# Recognition of desulfoferrodoxin by a nanobody

The chosen site on desulfoferrodoxin posed a problem of mixed chemistry. Its strands, loops and helical residues placed charged side chains and polar backbone groups beside nonpolar methionine and valine. A binder had to cover the nonpolar surface while repaying the polar groups for the water it displaced.

Target sequence: MPNQLEVYKCTHCGNIVEVLHGGGASLVCCGENMKLMKEGSTDGAMEKHVPVIEKIDGGYKVSVGSVAHPMDENHYIQWIELLAGDQSLTCFLKPGDKPEAVFKTDAEKVTAREYCNLHGHWKAEN

Starting nanobody sequence: QVQLVETGGGLVQAGGSLRLSCAASGNIDRIDYMGWYRQAPGKQRELVAAINSKGNTVYADSVQGRFTISRDNAKNAVYLQMNSLTPEDTAVYFCNANIIERDEEDTIHDYWGQGTQVTVSS

Here is the predicted structure of the unmutated complex.
């Protein structure tokens, strides 16, 4: 059943959703259950996909990854998300952008997540 | 060259705990990730946990909340505290380290320990 912050993708049309609240029912798109995009569940390279969290003045810089991920039209990081206390902060990216984002927060414990259009969902914690 | 030596494996009853240690030597000031992979009989090697030089961590879903990875940069060591062990955790555990050579291609070099057996009896 869907839980808060889970990311689901339709394997037919490519719609991607993030669950804000789980109501108990399955998510259906294009006549089928949507696929749970669990963090770290694909065969992508860790050094290119696991986000790197750096503490900076006033917040965090998140880079994807320790080796910069491609940002090509057909292969790129679609967004970077920082989970900070009760907040989810999201930076949407386009091909040609640097695979990084800066987030302002005073939270000391954070989780960073990112989504690659080919290699799925990845996370790291500080 | 980096050399990795694992210790801490053994036999433990379900519900028990073990602590794995891995010490790195050689050209160790350039290590980016250190971590643990495991391989059960008839299965492919899988990531258990990794930690980078900034202390950021990644865990396999099956071990999240039960295992804790930590890193002591002064000793060039990585540790895996394994709590609430189940028979499904039985495997050979391998220490892994990588170095990212910051050249034009960002070449990645992986190093592996010999492995240490963890056996969890019911």
């Amino acid at each position: 059943m869907p839980n808060q912050l889970e990311v689901y993708k339709c394997t037919h049309c490519g719609n991607i959703v993030e669950v804000l609240h789980g109501g108990g029912a399955s998510l259906v798109c294009c006549g089928e259950n949507m696929k749970l995009m669990k963090e770290g569940s694909t065969d992508g390279a860790m050094e290119k996909h696991v986000p790197v969290i750096e503490k900076i003045d006033g917040g965090y810089k998140v880079s994807v990854g320790s080796v910069a991920h491609p940002m090509d039209e057909n292969h790129y990081i679609q967004w970077i998300e920082l989970l900070a206390g009760d907040q989810s902060l999201t930076c949407f990216l386009k091909p040609g952008d640097k695979p990084e984002a800066v987030f302002k927060t005073d939270a000391e414990k954070v989780t960073a997540r990112e989504y690659c259009n080919l290699h799925g969902h990845w996370k790291a914690e500080n | 060259q980096v050399q990795l030596v694992e210790t801490g494996g053994g036999l433990v009853q379900a519900g028990g705990s073990l602590r794995l240690s891995c010490a790195a030597s050689g050209n160790i000031d350039r290590i980016d990730y250190m971590g643990w992979y495991r391989q059960a009989p008839g299965k492919q090697r899988e990531l258990v946990a990794a930690i980078n030089s900034k202390g950021n961590t990644v865990y396999a879903d099956s071990v999240q909340g039960r295992f804790t990875i930590s890193r002591d940069n002064a000793k060039n060591a990585v540790y895996l505290q394994m709590n609430s062990l189940t028979p499904e955790d039985t495997a050979v555990y391998f220490c892994n380290a990588n170095i990212i050579e910051r050249d034009e291609e960002d070449t990645i070099h992986d190093y592996w320990g010999q492995g240490t057996q963890v056996t969890v009896s019911s």

Residues are numbered sequentially along each chain, not by an antibody scheme. Every structure and effect on binding described here came from computation rather than experiment.

In the starting model, the nanobody's CDR2 lay along target residues Val50 to Glu54 and made a backbone hydrogen bond with target Glu125. CDR3 met target Glu47, Ser66 and Val67, while binder Tyr33 and Ala50 rested on target Met46. Each mutant was built on the current lead, the best design up to that point, and compared with it. All substitutions were in the binder.

## 1. p.Asn52Ile

With p.Asn52Ile in place, recognition of the target was predicted to deteriorate sharply. Binder Asn52, in CDR2, had only grazed target Val52, yet the mutant could not be placed reliably on the target. So faint a contact did not explain the loss; the small amide may have supported the loop's shape in a way that branched, nonpolar isoleucine could not.

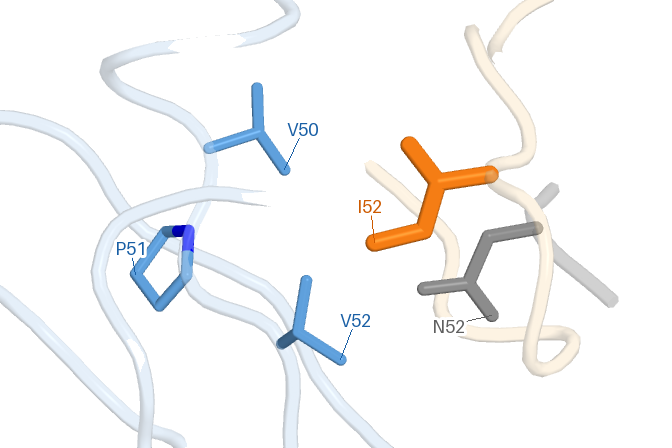
The p.Asn52Ile site, with the old side chain in gray, the new one in orange, and target Val50, Pro51 and Val52 in blue. These views use one predicted model apiece and draw its polar contacts as dashes; a bond that most other predictions lack is treated as absent in the text.

## 2. p.Ile108Tyr

Swapped into the current lead, p.Ile108Tyr impaired predicted binding. Binder Ile108, in CDR3, had packed against target Glu47 and Val67, whereas tyrosine kept only Val67. Elsewhere, binder Lys54 gained a salt bridge to target Glu54, and binder Asp61 stopped packing on target Lys38. A flat ring probably fitted this space less well than a compact aliphatic group.

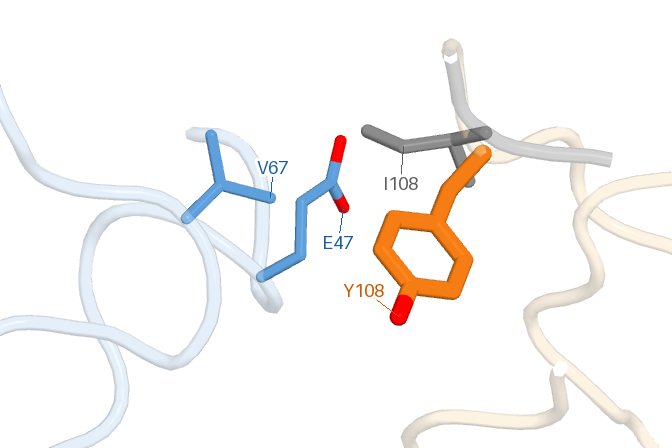
The p.Ile108Tyr site with target Glu47 and Val67.

## 3. p.Asn98Gln

Evaluation of p.Asn98Gln predicted better binding, and the mutant became the current lead. Binder Asn98, in CDR3, had brushed target Met46; glutamine, a methylene longer, brushed Glu47 as well. Binder Ile108 meanwhile lost its packing on target Val67. The larger side chain may have filled the space better, but these light contacts offered little explanation.

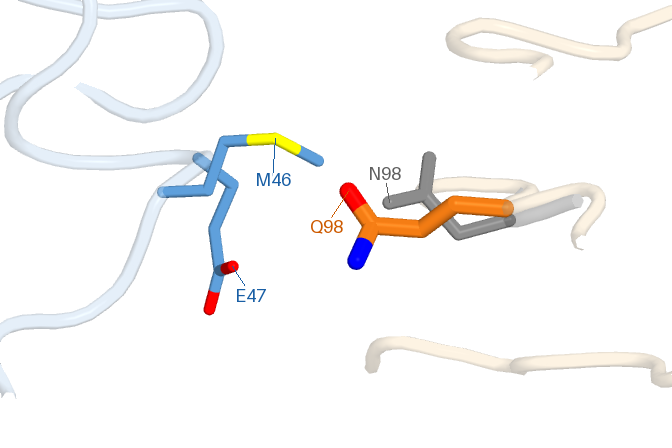
The p.Asn98Gln site with target Met46 and Glu47.

## 4. p.Lys54Arg/p.Thr57Lys/p.Ile99Val

When p.Lys54Arg/p.Thr57Lys/p.Ile99Val was introduced, recognition was expected to improve, and all three substitutions were carried forward. In CDR2, binder Lys54 had packed on target Val52 and Glu54; arginine gave up Val52 but added a salt bridge to Glu54. Binder Lys57 preserved threonine's backbone hydrogen bond with target Glu125 and also bonded to the backbone of target Asn126. Position 99, in CDR3, made no lasting contact before or after.

Binder Tyr59 also came to rest on target Glu125, and binder Asp32 gained a hydrogen bond to target Ser66. Long, basic side chains plausibly suited these carboxylate and backbone acceptors, although no single substitution could be credited.

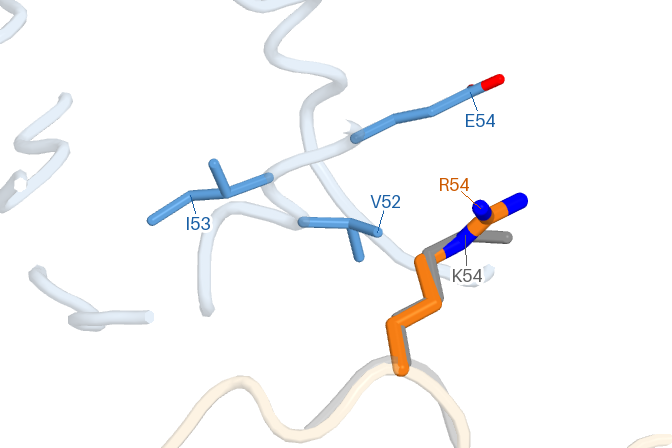
The p.Lys54Arg site with target Val52, Ile53 and Glu54.

## 5. p.Lys57Arg

Placed in the current lead, p.Lys57Arg did not appreciably alter predicted binding, so lysine stayed. Arginine reproduced the bonds to the backbones of target Glu125 and Asn126, though binder Asp32 lost its bond to target Ser66. Either long, positively charged donor apparently served.

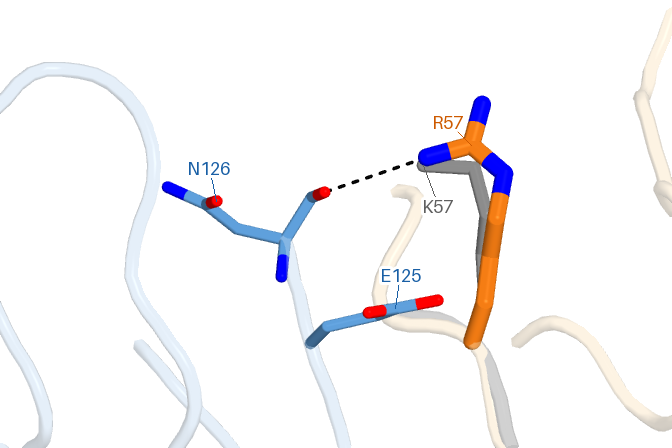
The p.Lys57Arg site with target Glu125 and Asn126.

## 6. p.Ile100Phe

Modelling p.Ile100Phe suggested poorer binding. Both isoleucine and phenylalanine packed on target Val67 from this CDR3 position, and binder Val58 even gained contact with target Ala124. The contacts therefore left the decline unexplained, although the rigid ring may have matched the valine's shape less closely.

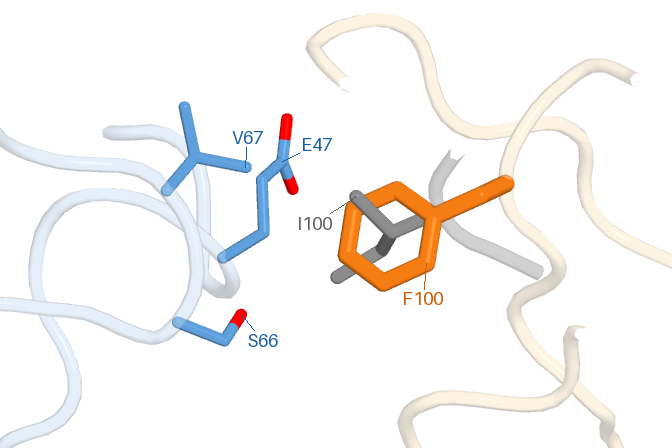
The p.Ile100Phe site with target Glu47, Ser66 and Val67.

## 7. p.Asn56Tyr

Once p.Asn56Tyr was made, predicted recognition deteriorated severely. Binder Asn56, in CDR2, had packed on target Ile53 and hydrogen-bonded to its backbone; with tyrosine, no dependable binding arrangement emerged. A short amide can pair with a strand's backbone at close range, a geometry that the bulky phenol probably could not reproduce.

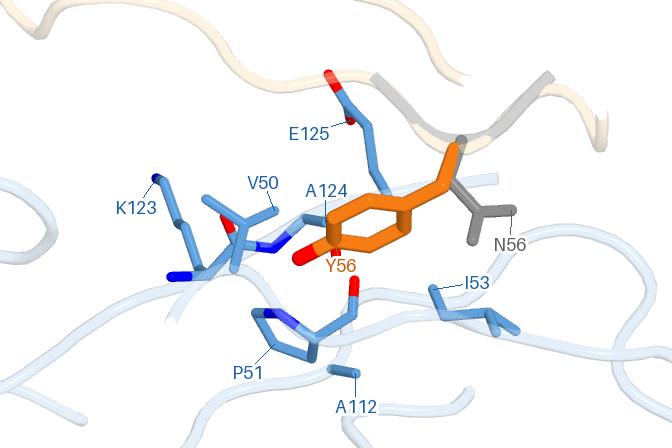
The p.Asn56Tyr mutant laid onto the earlier design's pose, with target residues including Val50, Ile53, Lys123 and Glu125.

## 8. p.Asn56Leu/p.Ile100His/p.Ile108His

Introduced together into the current lead, p.Asn56Leu/p.Ile100His/p.Ile108His greatly impaired predicted binding and left the position of the nanobody uncertain. Leucine was close to asparagine in size but had no side-chain group to bond with the backbone of target Ile53. The histidines put polar rings where binder Ile100 and Ile108 had packed on target Val67 and Glu47, respectively. Any of these changes could have contributed.

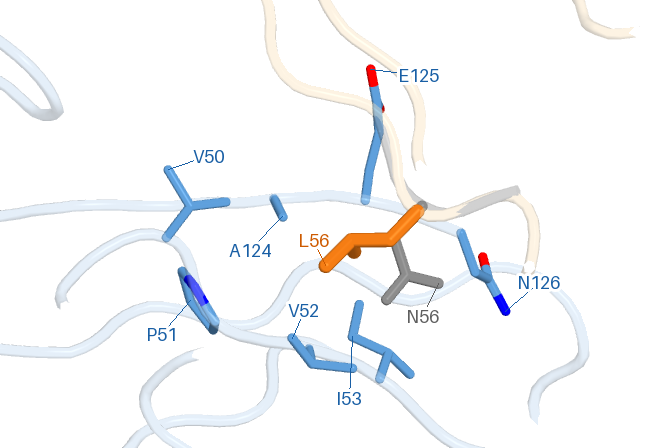
The p.Asn56Leu site laid onto the earlier design's pose, with target residues including Val52, Ile53 and Glu125.

## 9. p.Ala50Val

Evaluation of p.Ala50Val pointed to better computed binding, and this mutant became the current lead. Binder Ala50, in CDR2, had already packed on target Met46, and valine did so with more nonpolar surface. Binder Val58 gained packing on target Ala124, while binder Asp32 lost its bond to target Ser66. The added methyl groups probably made a snugger seat for the flexible methionine.

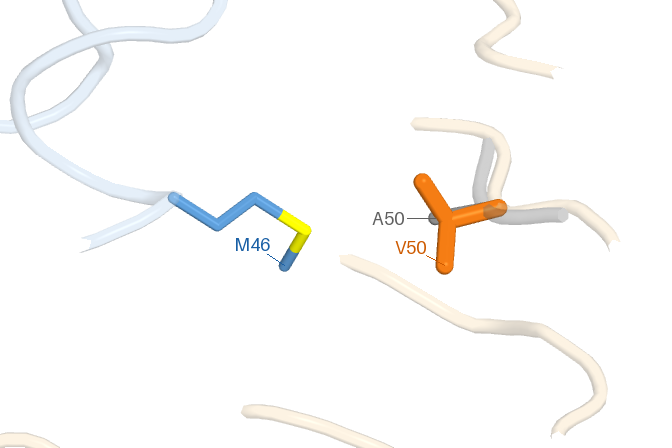
The p.Ala50Val site with target Met46.

## 10. p.Gln98Arg

With p.Gln98Arg, recognition was predicted to continue essentially unaltered, and glutamine was retained. Where glutamine had only skimmed target Met46 and Glu47, arginine packed on the former and formed a salt bridge with the latter. However, binder Val50 lost its packing on Met46, and binder Tyr33 and Arg102 lost their hydrogen bonds to target Ser66. The local gains seemed to be offset by these losses.

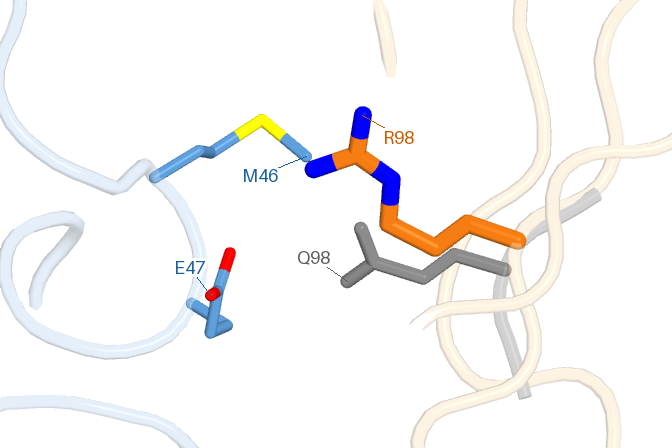
The p.Gln98Arg site with target Met46 and Glu47.

## 11. p.Gln98Ile

Swapped into the current lead, p.Gln98Ile left computed binding about the same and was not kept. Isoleucine grazed target Met46 but no longer reached Glu47, and binder Tyr33 gained packing on target Ser66. Since amide, basic and aliphatic side chains performed alike here, the position evidently did not depend on a particular polar interaction.

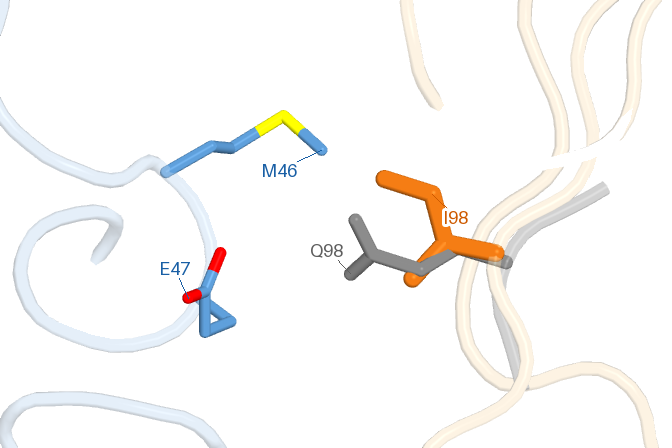
The p.Gln98Ile site with target Met46 and Glu47.

## 12. p.Lys57Asn

Assessment of p.Lys57Asn predicted weaker binding. Asparagine kept the backbone hydrogen bond with target Glu125, which needs no side chain, but lost lysine's bond to the backbone of Asn126. Binder Tyr59 and framework Gln64 also lost their contacts with Glu125. Given that arginine had been tolerated, length, positive charge or both appeared to matter at the target's acidic C-terminal end.

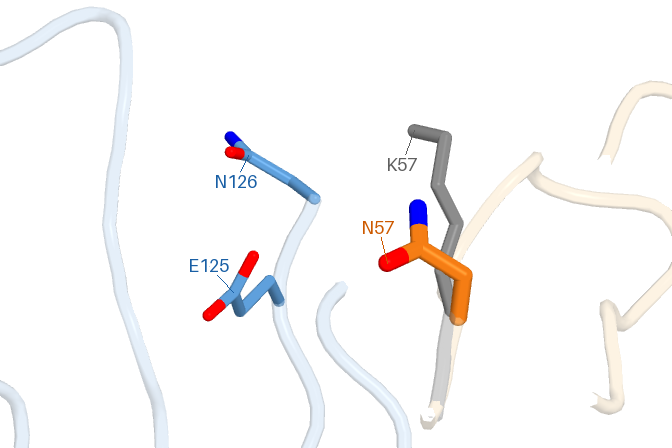
The p.Lys57Asn site with target Glu125 and Asn126.

## 13. p.Gly55Lys

When p.Gly55Lys was made, predicted recognition remained much as before, and glycine stayed. Both residues made only glancing contact with target Glu125 and Asn126 from this CDR2 position. The lysine probably faced solvent, so its charge earned nothing despite the nearby glutamate.

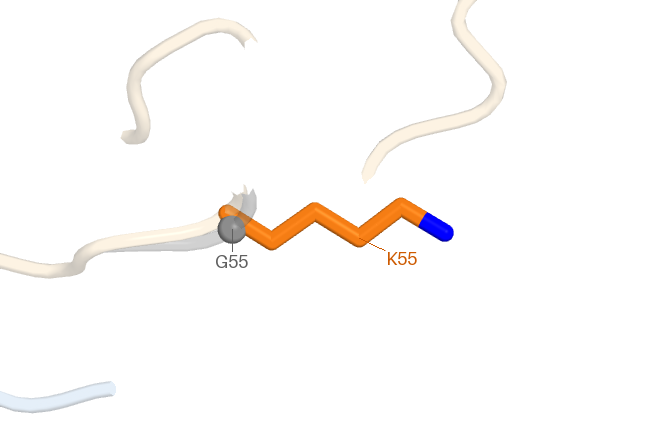
The p.Gly55Lys site, with no target residue close enough to be drawn.

## 14. p.Asn52Asp

In the current lead, p.Asn52Asp reduced predicted binding. Aspartate grazed target Val52 just as asparagine had, and binder Tyr33 gained packing on target Glu47 and Ser66, so the contacts did not account for the decline. Aspartate kept the shape of asparagine but exchanged a hydrogen-bond donor for a negative charge. Together with the isoleucine result, this implied a preference for the neutral amide.

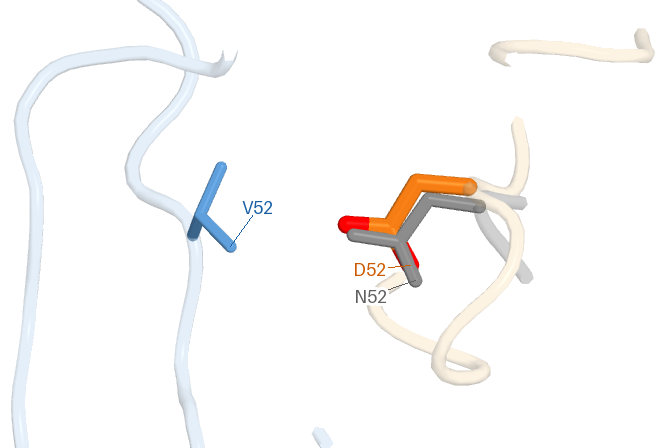
The p.Asn52Asp site with target Val52.

## 15. p.Lys57Arg/p.Val58Tyr/p.Arg102Asp

Modelling p.Lys57Arg/p.Val58Tyr/p.Arg102Asp suggested far poorer binding. Binder Arg57 kept its bonds to target Glu125 and Asn126 but now lay near the like charge of target Lys109. Binder Tyr58 kept valine's contact with target Val50 and exchanged Ala124 for Gly40 and Trp122. In CDR3, replacing Arg102 with aspartate removed a hydrogen bond to the backbone of target Ser66 and left no stable contact.

Binder Tyr59 and Gln64 lost their hold on Glu125, while binder Tyr33 and Leu47 gained packing on target Ser66 and Met46, respectively. Because p.Lys57Arg alone had been neutral, the harm probably involved the other substitutions, singly or in combination.

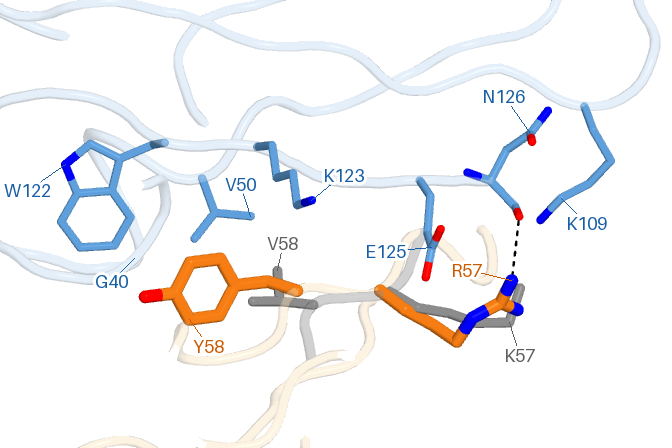
The p.Lys57Arg and p.Val58Tyr sites, with target residues including Val50, Lys109, Trp122 and Glu125.

## The resulting design

The best design was mutant 9, which carried p.Ala50Val/p.Lys54Arg/p.Thr57Lys/p.Asn98Gln/p.Ile99Val. Its interface was modelled with confidence, and its predicted binding was far better than that of the starting nanobody.

Final sequence: QVQLVETGGGLVQAGGSLRLSCAASGNIDRIDYMGWYRQAPGKQRELVAVINSRGNKVYADSVQGRFTISRDNAKNAVYLQMNSLTPEDTAVYFCNAQVIERDEEDTIHDYWGQGTQVTVSS

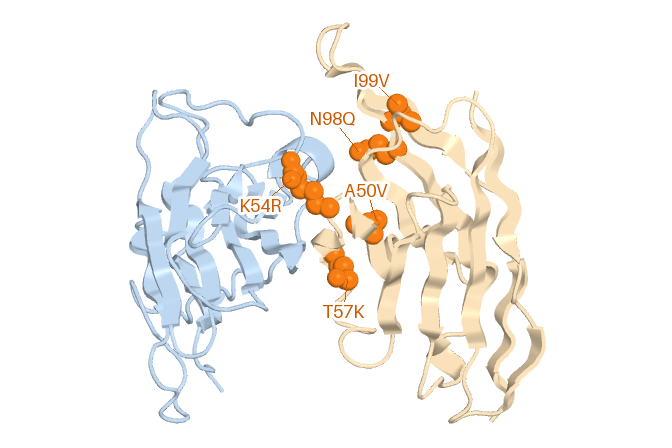
The whole final complex, with the target in pale blue, the binder in pale orange and side chains that differ from the start as orange spheres.

## What the target asked of a binder

The predictions favored a CDR2 that engaged the target's backbone. This meant asparagine at binder position 56, against target Ile53, and a long basic residue at 57, against target Glu125 and Asn126. They also favored asparagine at binder position 52, despite its slight contact. Binder Arg54 paired with target Glu54, although its benefit was never isolated.

For packing, the models preferred valine over alanine at binder position 50, on target Met46, and isoleucine at 100 and 108, on target Val67 and Glu47. Binder Tyr33, Val58, Tyr59, Asp61, Gln64, Arg102 and Asp106 completed the interface but were not tested individually. Position 55 accepted lysine, and glutamine, arginine or isoleucine served at 98.

The predictions argued against aromatic rings at binder positions 56, 100 and 108, isoleucine or aspartate at 52, and a short neutral side chain at 57. Added bulk or a new salt bridge did not by itself improve computed binding, which appeared to depend on preserving the neighboring contacts as well.